The target is an RrF2 family transcriptional regulator from Eubacteriales, and the sequence used may be just one domain of it.

Target sequence: MQLKQSTDYAIRIVMYLAEKQQIANSEEISTQMCIPQSVVATLAMPLQKAGILTTLRGVGGGFALCRRPEDISLYEIVNLMEGTTRINRCLEPDGFCSRNGVETCKLHRYYQKVQTGVDKAFQEMTIAKLLNDE

Starting design: GNSDDAEEYAKNIIEAAEMDNFEEEARDFAEILKDMYGDGEMADEVKDVARELAKDYPGLADRIEKALEILEEVMNED

Here is the predicted structure of the unmutated complex.
Amino acid sequence: MQLKQSTDYAIRIVMYLAEKQQIANSEEISTQMCIPQSVVATLAMPLQKAGILTTLRGVGGGFALCRRPEDISLYEIVNLMEGTTRINRCLEPDGFCSRNGVETCKLHRYYQKVQTGVDKAFQEMTIAKLLNDE
Amino acid sequence: GNSDDAEEYAKNIIEAAEMDNFEEEARDFAEILKDMYGDGEMADEVKDVARELAKDYPGLADRIEKALEILEEVMNED
Repeated sequence: MQLKQSTDYAIRIVMYLAEKQQIANSEEISTQMCIPQSVVATLAMPLQKAGILTTLRGVGGGFALCRRPEDISLYEIVNLMEGTTRINRCLEPDGFCSRNGVETCKLHRYYQKVQTGVDKAFQEMTIAKLLNDE
Repeated sequence: GNSDDAEEYAKNIIEAAEMDNFEEEARDFAEILKDMYGDGEMADEVKDVARELAKDYPGLADRIEKALEILEEVMNED
């Protein structure tokens, strides 16, 4: 699984806002996080709809987090932008398997173990923890 | 809804059209919109809304049309 560019940029936006703890406009975020300015404005929309940031209109406006960094996990952002964290198709909710043997498949059982580890890692990594590891 | 979302994205095209490097910004916008939503209904609605909004910005009309051509080009790339 390779994260989409939109997911990577979304995480960068949230990290910057969490570190600054103040309002920042698109130009500032663009310059500081190396994201095209129009892309910052575009990605702010799904983040706002998810309740992660708020948009402040007008002169001196921009974006600010509306939740604490310790309450925002990488899992939430990745799931928002990707729609799933599943590493393989057979782990999808419908249990699709081209061999039609999901319950007895040894590879499927191993993938379930790996998936649990991936999900736990994303869930345990909050934006606050990520920033403090630096 | 989707029409409200498309309006917000269309305003981002208008903002990009004001920038000195607007063609590069328009392409970056189009790439990220495709990355988020694919080449389907959202892109079509954004184009329609941006053309309507462009009527309120006659000084940017040529730039907005160029930005929409870039959006169409990006959506047709595979």

All structures and outcomes here are computed, with effects on binding estimated from modelled interfaces rather than measured.

The starting design is a 78-residue minibinder that meets the target mainly through its first two helices. On helix 1, the binder's Asp5 and Glu8 both rest against the target's Met45 and form salt bridges with its Lys49 and Arg57, respectively. The binder's Tyr9 lies on the target's Thr42 and Met45, Asn12 touches Ala41, and Met19, in the following loop, reaches Gln37.

On helix 2, the binder's Glu25 hydrogen-bonds to the target's Gln37 and Ser38. Asp28 sits against the target's Pro36, and Phe29 against Thr42. Ile32 nestles among the target's Gln5, Ser6, Tyr9, Val39, Thr42 and Leu43. The binder's Asp35 hydrogen-bonds to Lys4 and Ser6, and its Met36 covers Leu43 and Pro46.

Each step mutates the parent sequence, meaning the best design so far. Mutated positions always belong to the binder.

## Step 1: Position 4

Mutating aspartate 4 to glutamate leaves predicted binding essentially unchanged. Neither side chain makes a lasting contact with the target from this spot on helix 1, and the extra methylene preserves the charge. The starting design remains the parent sequence.

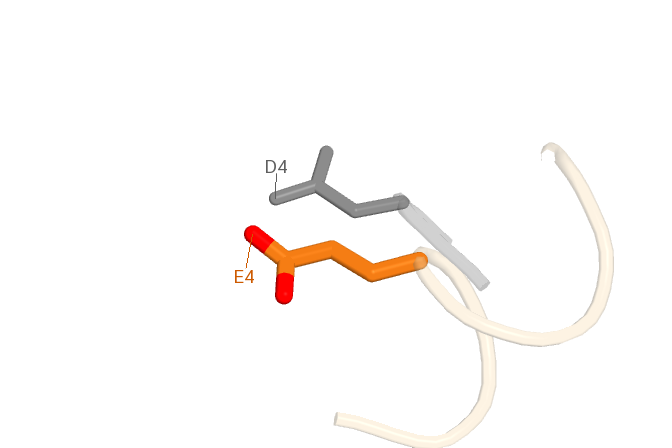
Aspartate 4 to glutamate, with the old side chain in gray and the new in orange; target residues, blue in these close-ups, are too distant to appear here. These views use one predicted model apiece and draw its polar contacts as dashes; the text counts only contacts that most of the models share.

## Step 2: Positions 8 and 19

With glutamate 8 changed to lysine and methionine 19 to leucine, the binder is predicted to bind more weakly. Lys8 still leans on the target's Met45, but the salt bridge to Arg57 is gone, and a positive charge now sits where a negative one complemented the arginine. Leu19 keeps the contact with the target's Gln37, while the binder's Ile32 slips off Thr42. Charge reversal is the likeliest cause, although neither mutation is tested alone. Both are dropped.

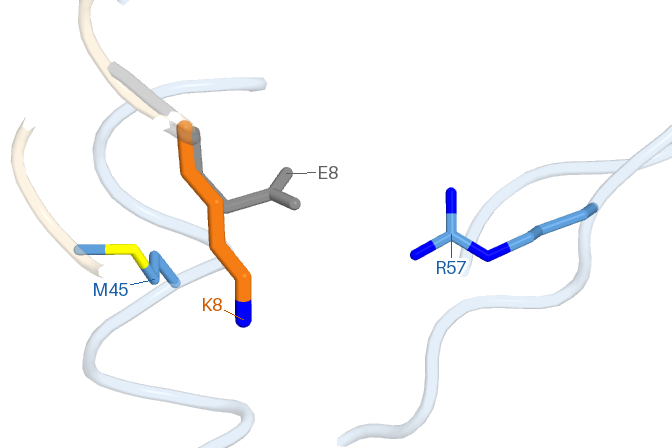
Glutamate 8 to lysine, shown with the target's Met45 and Arg57.

## Step 3: Positions 4 and 29

Changing aspartate 4 to leucine and phenylalanine 29 to arginine is predicted to diminish binding sharply. The variant cannot be placed reliably on the target, so its contacts are unknown. In the parent sequence, Asp4 has no stable partner, whereas Phe29 lies against the target's Thr42. Putting a flexible, charged side chain in place of that ring plausibly does the damage, but Leu4 may contribute. Neither is kept.

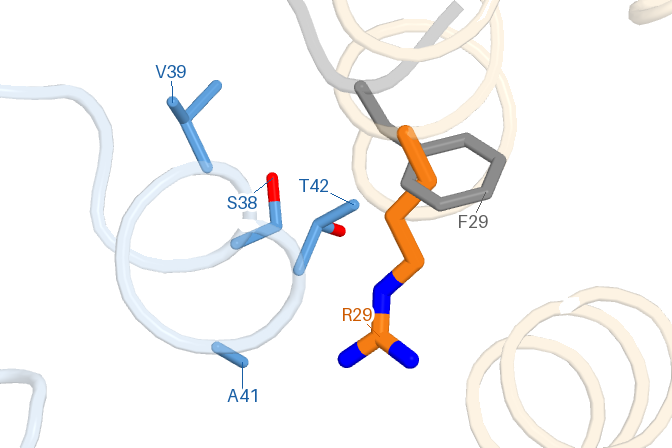
Phenylalanine 29 to arginine, with the target's Ser38, Val39, Ala41 and Thr42.

## Step 4: Positions 28 and 32

Aspartate 28 to glutamate is paired with isoleucine 32 to valine, and the modelled interface deteriorates. Glu28 meets the target's Pro36 as aspartate did. Val32, one carbon shorter than isoleucine, holds on to the target's Val39 and Leu43 but no longer reaches Gln5, Ser6, Tyr9 or Thr42. The binder's Met36 gains a contact with the target's Met81. An underfilled pocket at position 32 is a reasonable explanation, though the two mutations are not separated. The parent sequence stands.

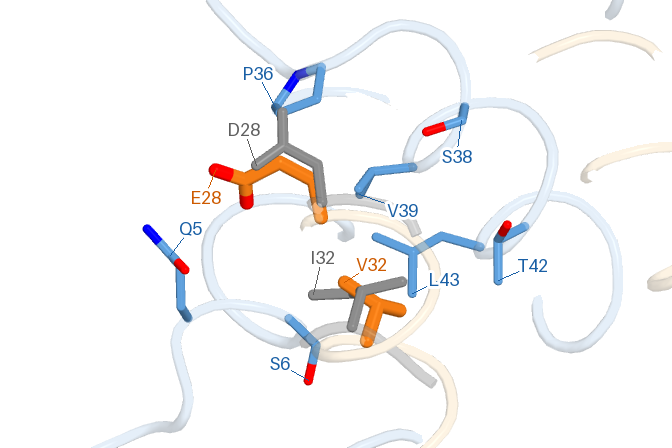
Isoleucine 32 to valine and aspartate 28 to glutamate, with target residues including Ser6, Pro36, Val39 and Leu43.

## Step 5: Position 36

Methionine 36 to leucine gives a binder predicted to bind more weakly. Leucine touches the same target residues, Leu43 and Pro46, so the visible differences lie with its neighbours. The binder's Ile32 loses the target's Gln5 and Tyr9, and Asp35 trades a backbone hydrogen bond to Lys4 for a salt bridge. A branched side chain may settle here less easily than slender, flexible methionine, nudging helix 2. Met36 stays.

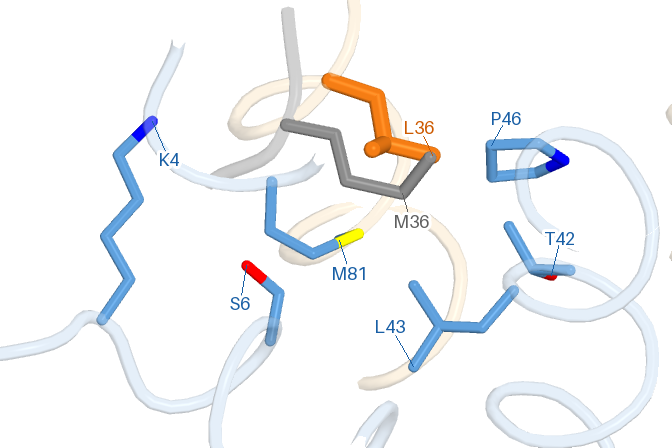
Methionine 36 to leucine, with nearby target residues including Leu43 and Pro46.

## Step 6: Position 32

When isoleucine 32 is mutated to tryptophan, the modelled interface deteriorates badly. No dependable binding pose emerges. Isoleucine is closely surrounded by the target's Val39, Leu43 and their neighbours, and a rigid double ring is probably too large for that space. The mutation is discarded.

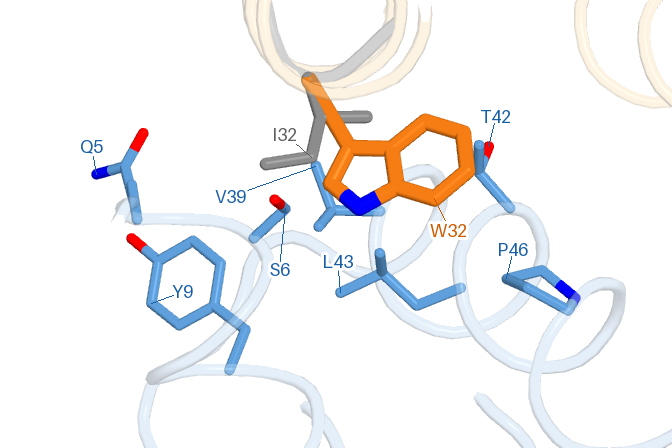
Isoleucine 32 to tryptophan, with the variant overlaid on the earlier design's pose among target residues including Ser6, Tyr9, Val39 and Leu43.

## Step 7: Position 61

Alanine 61 to lysine has no appreciable effect on predicted binding. The position is on helix 4, outside the binding face, and neither residue engages the target. The added charge is tolerated but not carried forward.

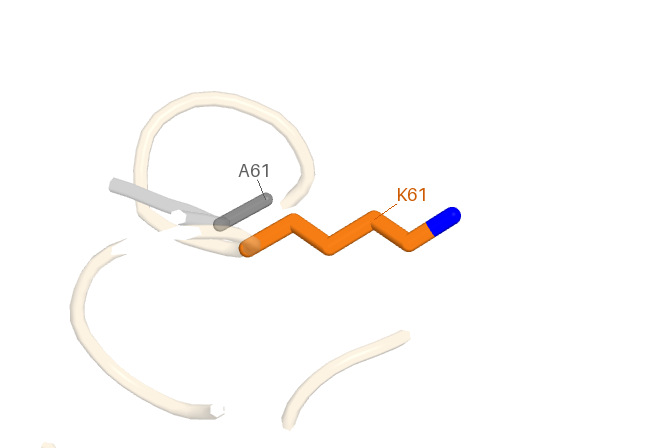
Alanine 61 to lysine, with no target residue near enough to show.

## Step 8: Position 48

After mutation of aspartate 48 to alanine, the modelled interface holds steady. This helix 3 position has no consistent target contact before or after, so removing its charge apparently matters little. The parent sequence keeps Asp48.

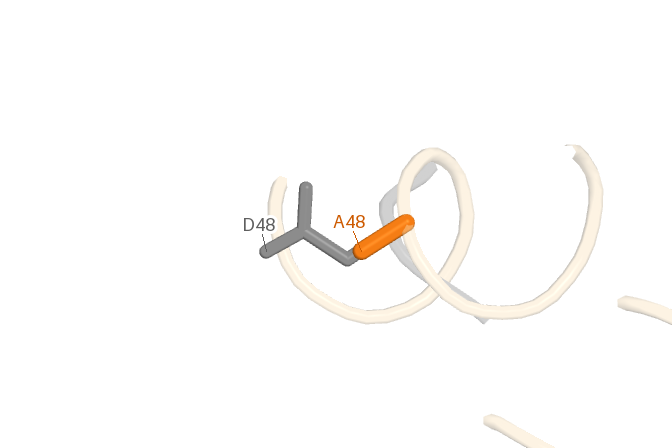
Aspartate 48 to alanine, with no target residue in range.

## Step 9: Positions 4 and 15

Combining aspartate 4 to glutamate with glutamate 15 to glutamine yields about the same predicted binding. Position 4 again finds no partner. Gln15 just grazes the target's Ala41, which glutamate did not steadily reach, but so light a touch seems to add little. Neither mutation is retained.

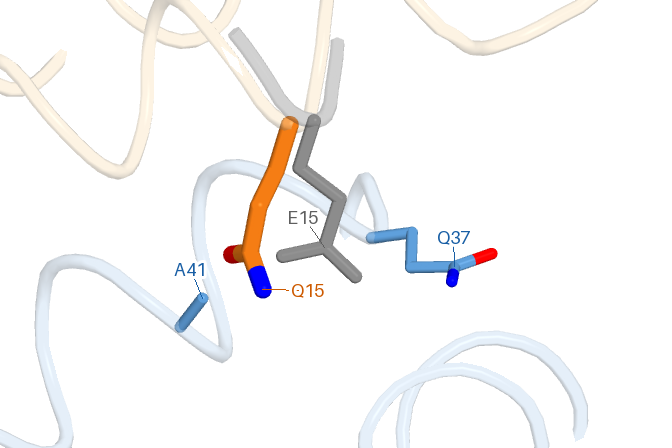
Glutamate 15 to glutamine, near the target's Gln37 and Ala41.

## Step 10: Position 28

Mutating aspartate 28 to alanine is predicted to boost binding. Both residues sit against the target's Pro36, so no new partner explains the gain. Chemistry suggests a reason: a carboxylate pressed against a proline ring gives up some water without receiving a hydrogen bond, whereas a methyl group suits the nonpolar surface. Alanine also favors helical structure. The Ala28 variant becomes the parent sequence.

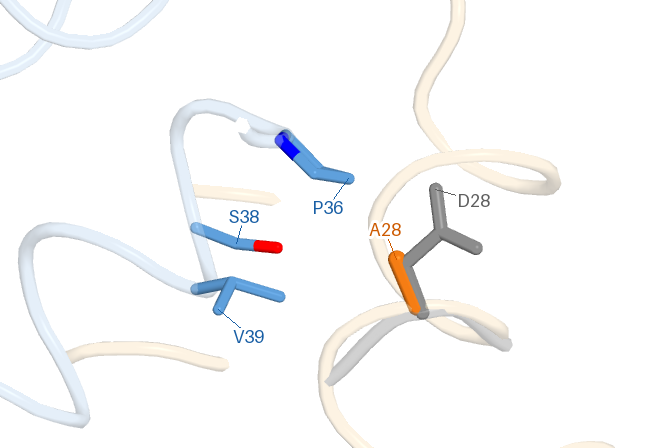
Aspartate 28 to alanine, beside the target's Pro36, Ser38 and Val39.

## Step 11: Position 15

Glutamate 15 to aspartate makes no real difference to the modelled interface. The shorter acid, like the longer one, forms no persistent contact with the target. Glu15 remains.

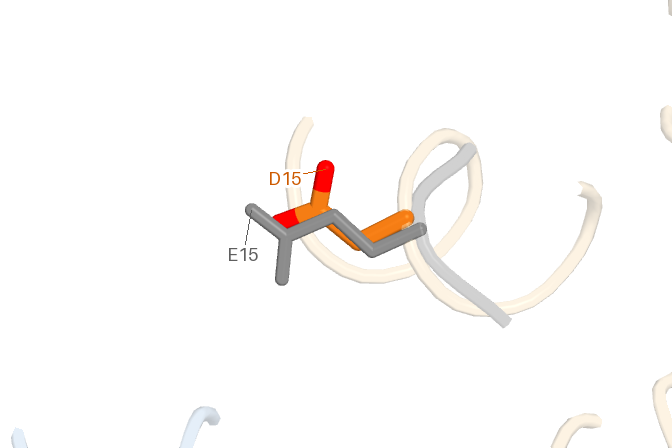
Glutamate 15 to aspartate, with no target residue close enough to appear.

## Step 12: Positions 12 and 32

A variant carrying asparagine 12 to tyrosine and isoleucine 32 to leucine is predicted to bind much more weakly. In the current parent sequence, Asn12 touches the target's Ala41 and hydrogen-bonds to Thr42. Tyr12 lies against both, but its hydrogen bond goes to the backbone of Ala41 instead. Leu32 keeps the target's Ser6, Val39, Thr42 and Leu43 while losing Gln5 and Tyr9.

These modest contact changes do not fully explain so large a decline. The bulk of tyrosine, the different branching of leucine, or both could be responsible. Both mutations are set aside.

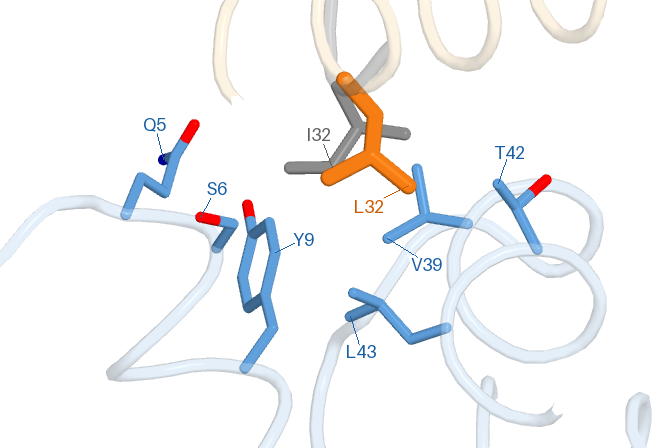
Isoleucine 32 to leucine, amid the target's Gln5, Ser6, Tyr9, Val39, Thr42 and Leu43.

## Step 13: Position 35

With aspartate 35 mutated to glutamate, predicted binding stays level. The longer side chain still lies along the target's Lys4 and hydrogen-bonds to Ser6. It adds a hydrogen bond to the backbone of Gln5, while the binder's backbone bond to Lys4 disappears. The binder's Ile32 also loses the target's Thr42, and Met36 loses Leu43. Either acid appears to suit these hydrogen-bond donors, and the parent sequence is unchanged.

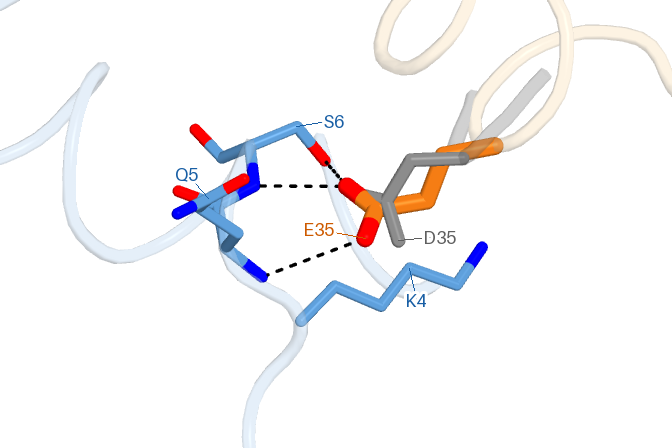
Aspartate 35 to glutamate, facing the target's Lys4, Gln5 and Ser6.

## Step 14: Position 29

Phenylalanine 29 to tyrosine is predicted to diminish binding. The ring still rests on the target's Thr42, but the added hydroxyl finds no hydrogen-bond partner on the target. The binder's Ile32 loses Thr42, though that also happened in step 13 at no net cost. A polar group may simply be unwelcome here, which would fit the arginine variant in step 3 as well. Phe29 is retained.

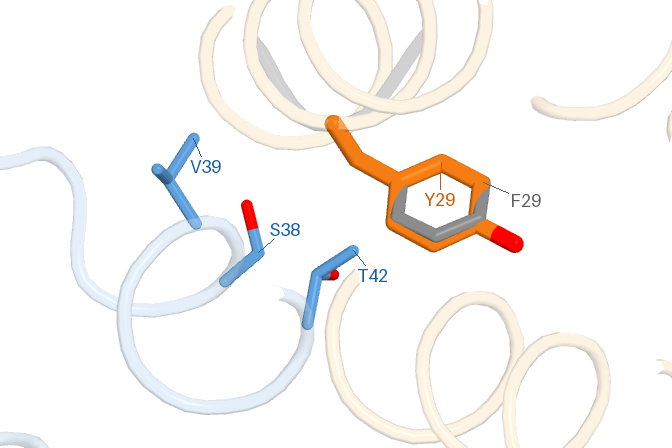
Phenylalanine 29 to tyrosine, with the target's Ser38, Val39 and Thr42.

## Step 15: Position 36

On changing methionine 36 to phenylalanine, the modelled interface deteriorates markedly. The ring keeps the target's Pro46 but exchanges Leu43 for Met81, and the binder's Ile32 loses Gln5. Since leucine also fared poorly, hydrophobicity alone seems insufficient. The site may need a chain that can bend to fit. The parent sequence keeps its methionine.

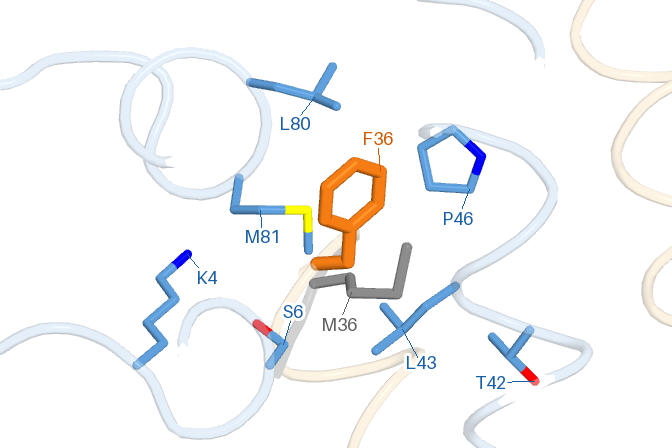
Methionine 36 to phenylalanine, with target residues including Leu43, Pro46 and Met81.

## Step 16: Positions 12 and 35

Asparagine 12 to isoleucine comes together with aspartate 35 to glutamate, and the binder is predicted to bind more tightly. Ile12 gives up the hydrogen bond to the target's Thr42 and instead fits against Ser38, Ala41 and Thr42. Glu35 hydrogen-bonds to the target's Gln5 and Ser6, this time keeping the backbone bond to Lys4. The binder's Ile32 loses Gln5 and Thr42, and Met36 loses Leu43, so those contacts are evidently not essential.

Glu35 alone was neutral on the same parent sequence, which points to Ile12 as the source of the gain, either by itself or in concert with Glu35. Its compact nonpolar side chain probably suits the methyl groups of the target's Ala41 and Thr42. Both mutations are kept.

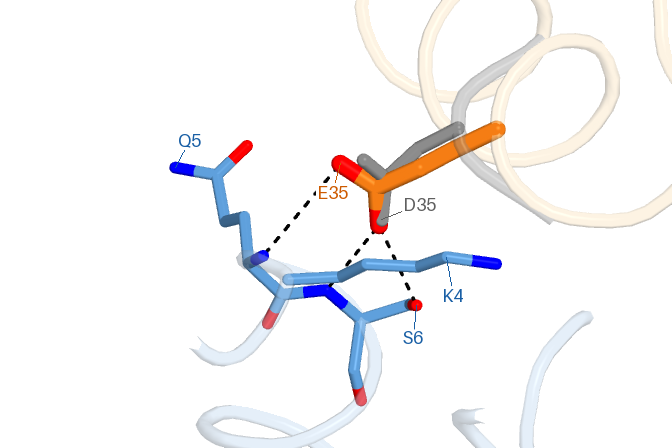
Aspartate 35 to glutamate, alongside the target's Lys4, Gln5 and Ser6.

## What this target wants from a binder

The best design carries asparagine 12 to isoleucine, aspartate 28 to alanine and aspartate 35 to glutamate. It has a confidently modelled interface and is predicted to bind much more tightly than the starting design.

Final design: GNSDDAEEYAKIIIEAAEMDNFEEEARAFAEILKEMYGDGEMADEVKDVARELAKDYPGLADRIEKALEILEEVMNED

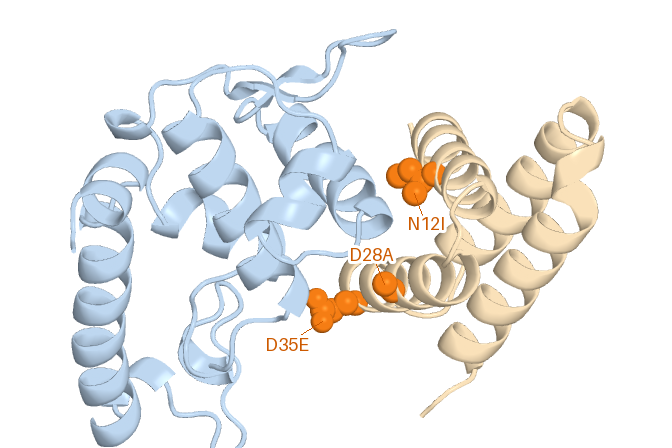
The final complex, with the target in pale blue, the binder in pale orange and the side chains that differ from the start as orange spheres.

The predictions favor a closely fitted nonpolar centre laid over the target's stretch from Pro36 to Pro46. On the binder, that means alanine at 28 against Pro36, isoleucine at 12 against Ala41 and Thr42, phenylalanine at 29 on Thr42, and flexible methionine at 36 on Pro46. Isoleucine remains the preferred residue at 32, among the target's Ser6, Tyr9, Val39 and Leu43.

Around that centre, the predictions favor acidic side chains. Either aspartate or glutamate at 35 serves the backbone and Ser6 hydroxyl near the target's N-terminus, and Glu8 pairs with the target's Arg57. The binder's Asp5, Tyr9 and Glu25 keep their partners in the final design, and Met19 still meets the target's Gln37, but none is tested individually. Positions 4, 15, 48 and 61 offer little predicted gain with the residues tried.

The predictions argue against tryptophan at 32, leucine or phenylalanine at 36, tyrosine at 29 and aspartate at 28. Lysine at 8, arginine at 29, tyrosine at 12 and valine or leucine at 32 are also suspect, although each appears only alongside another mutation.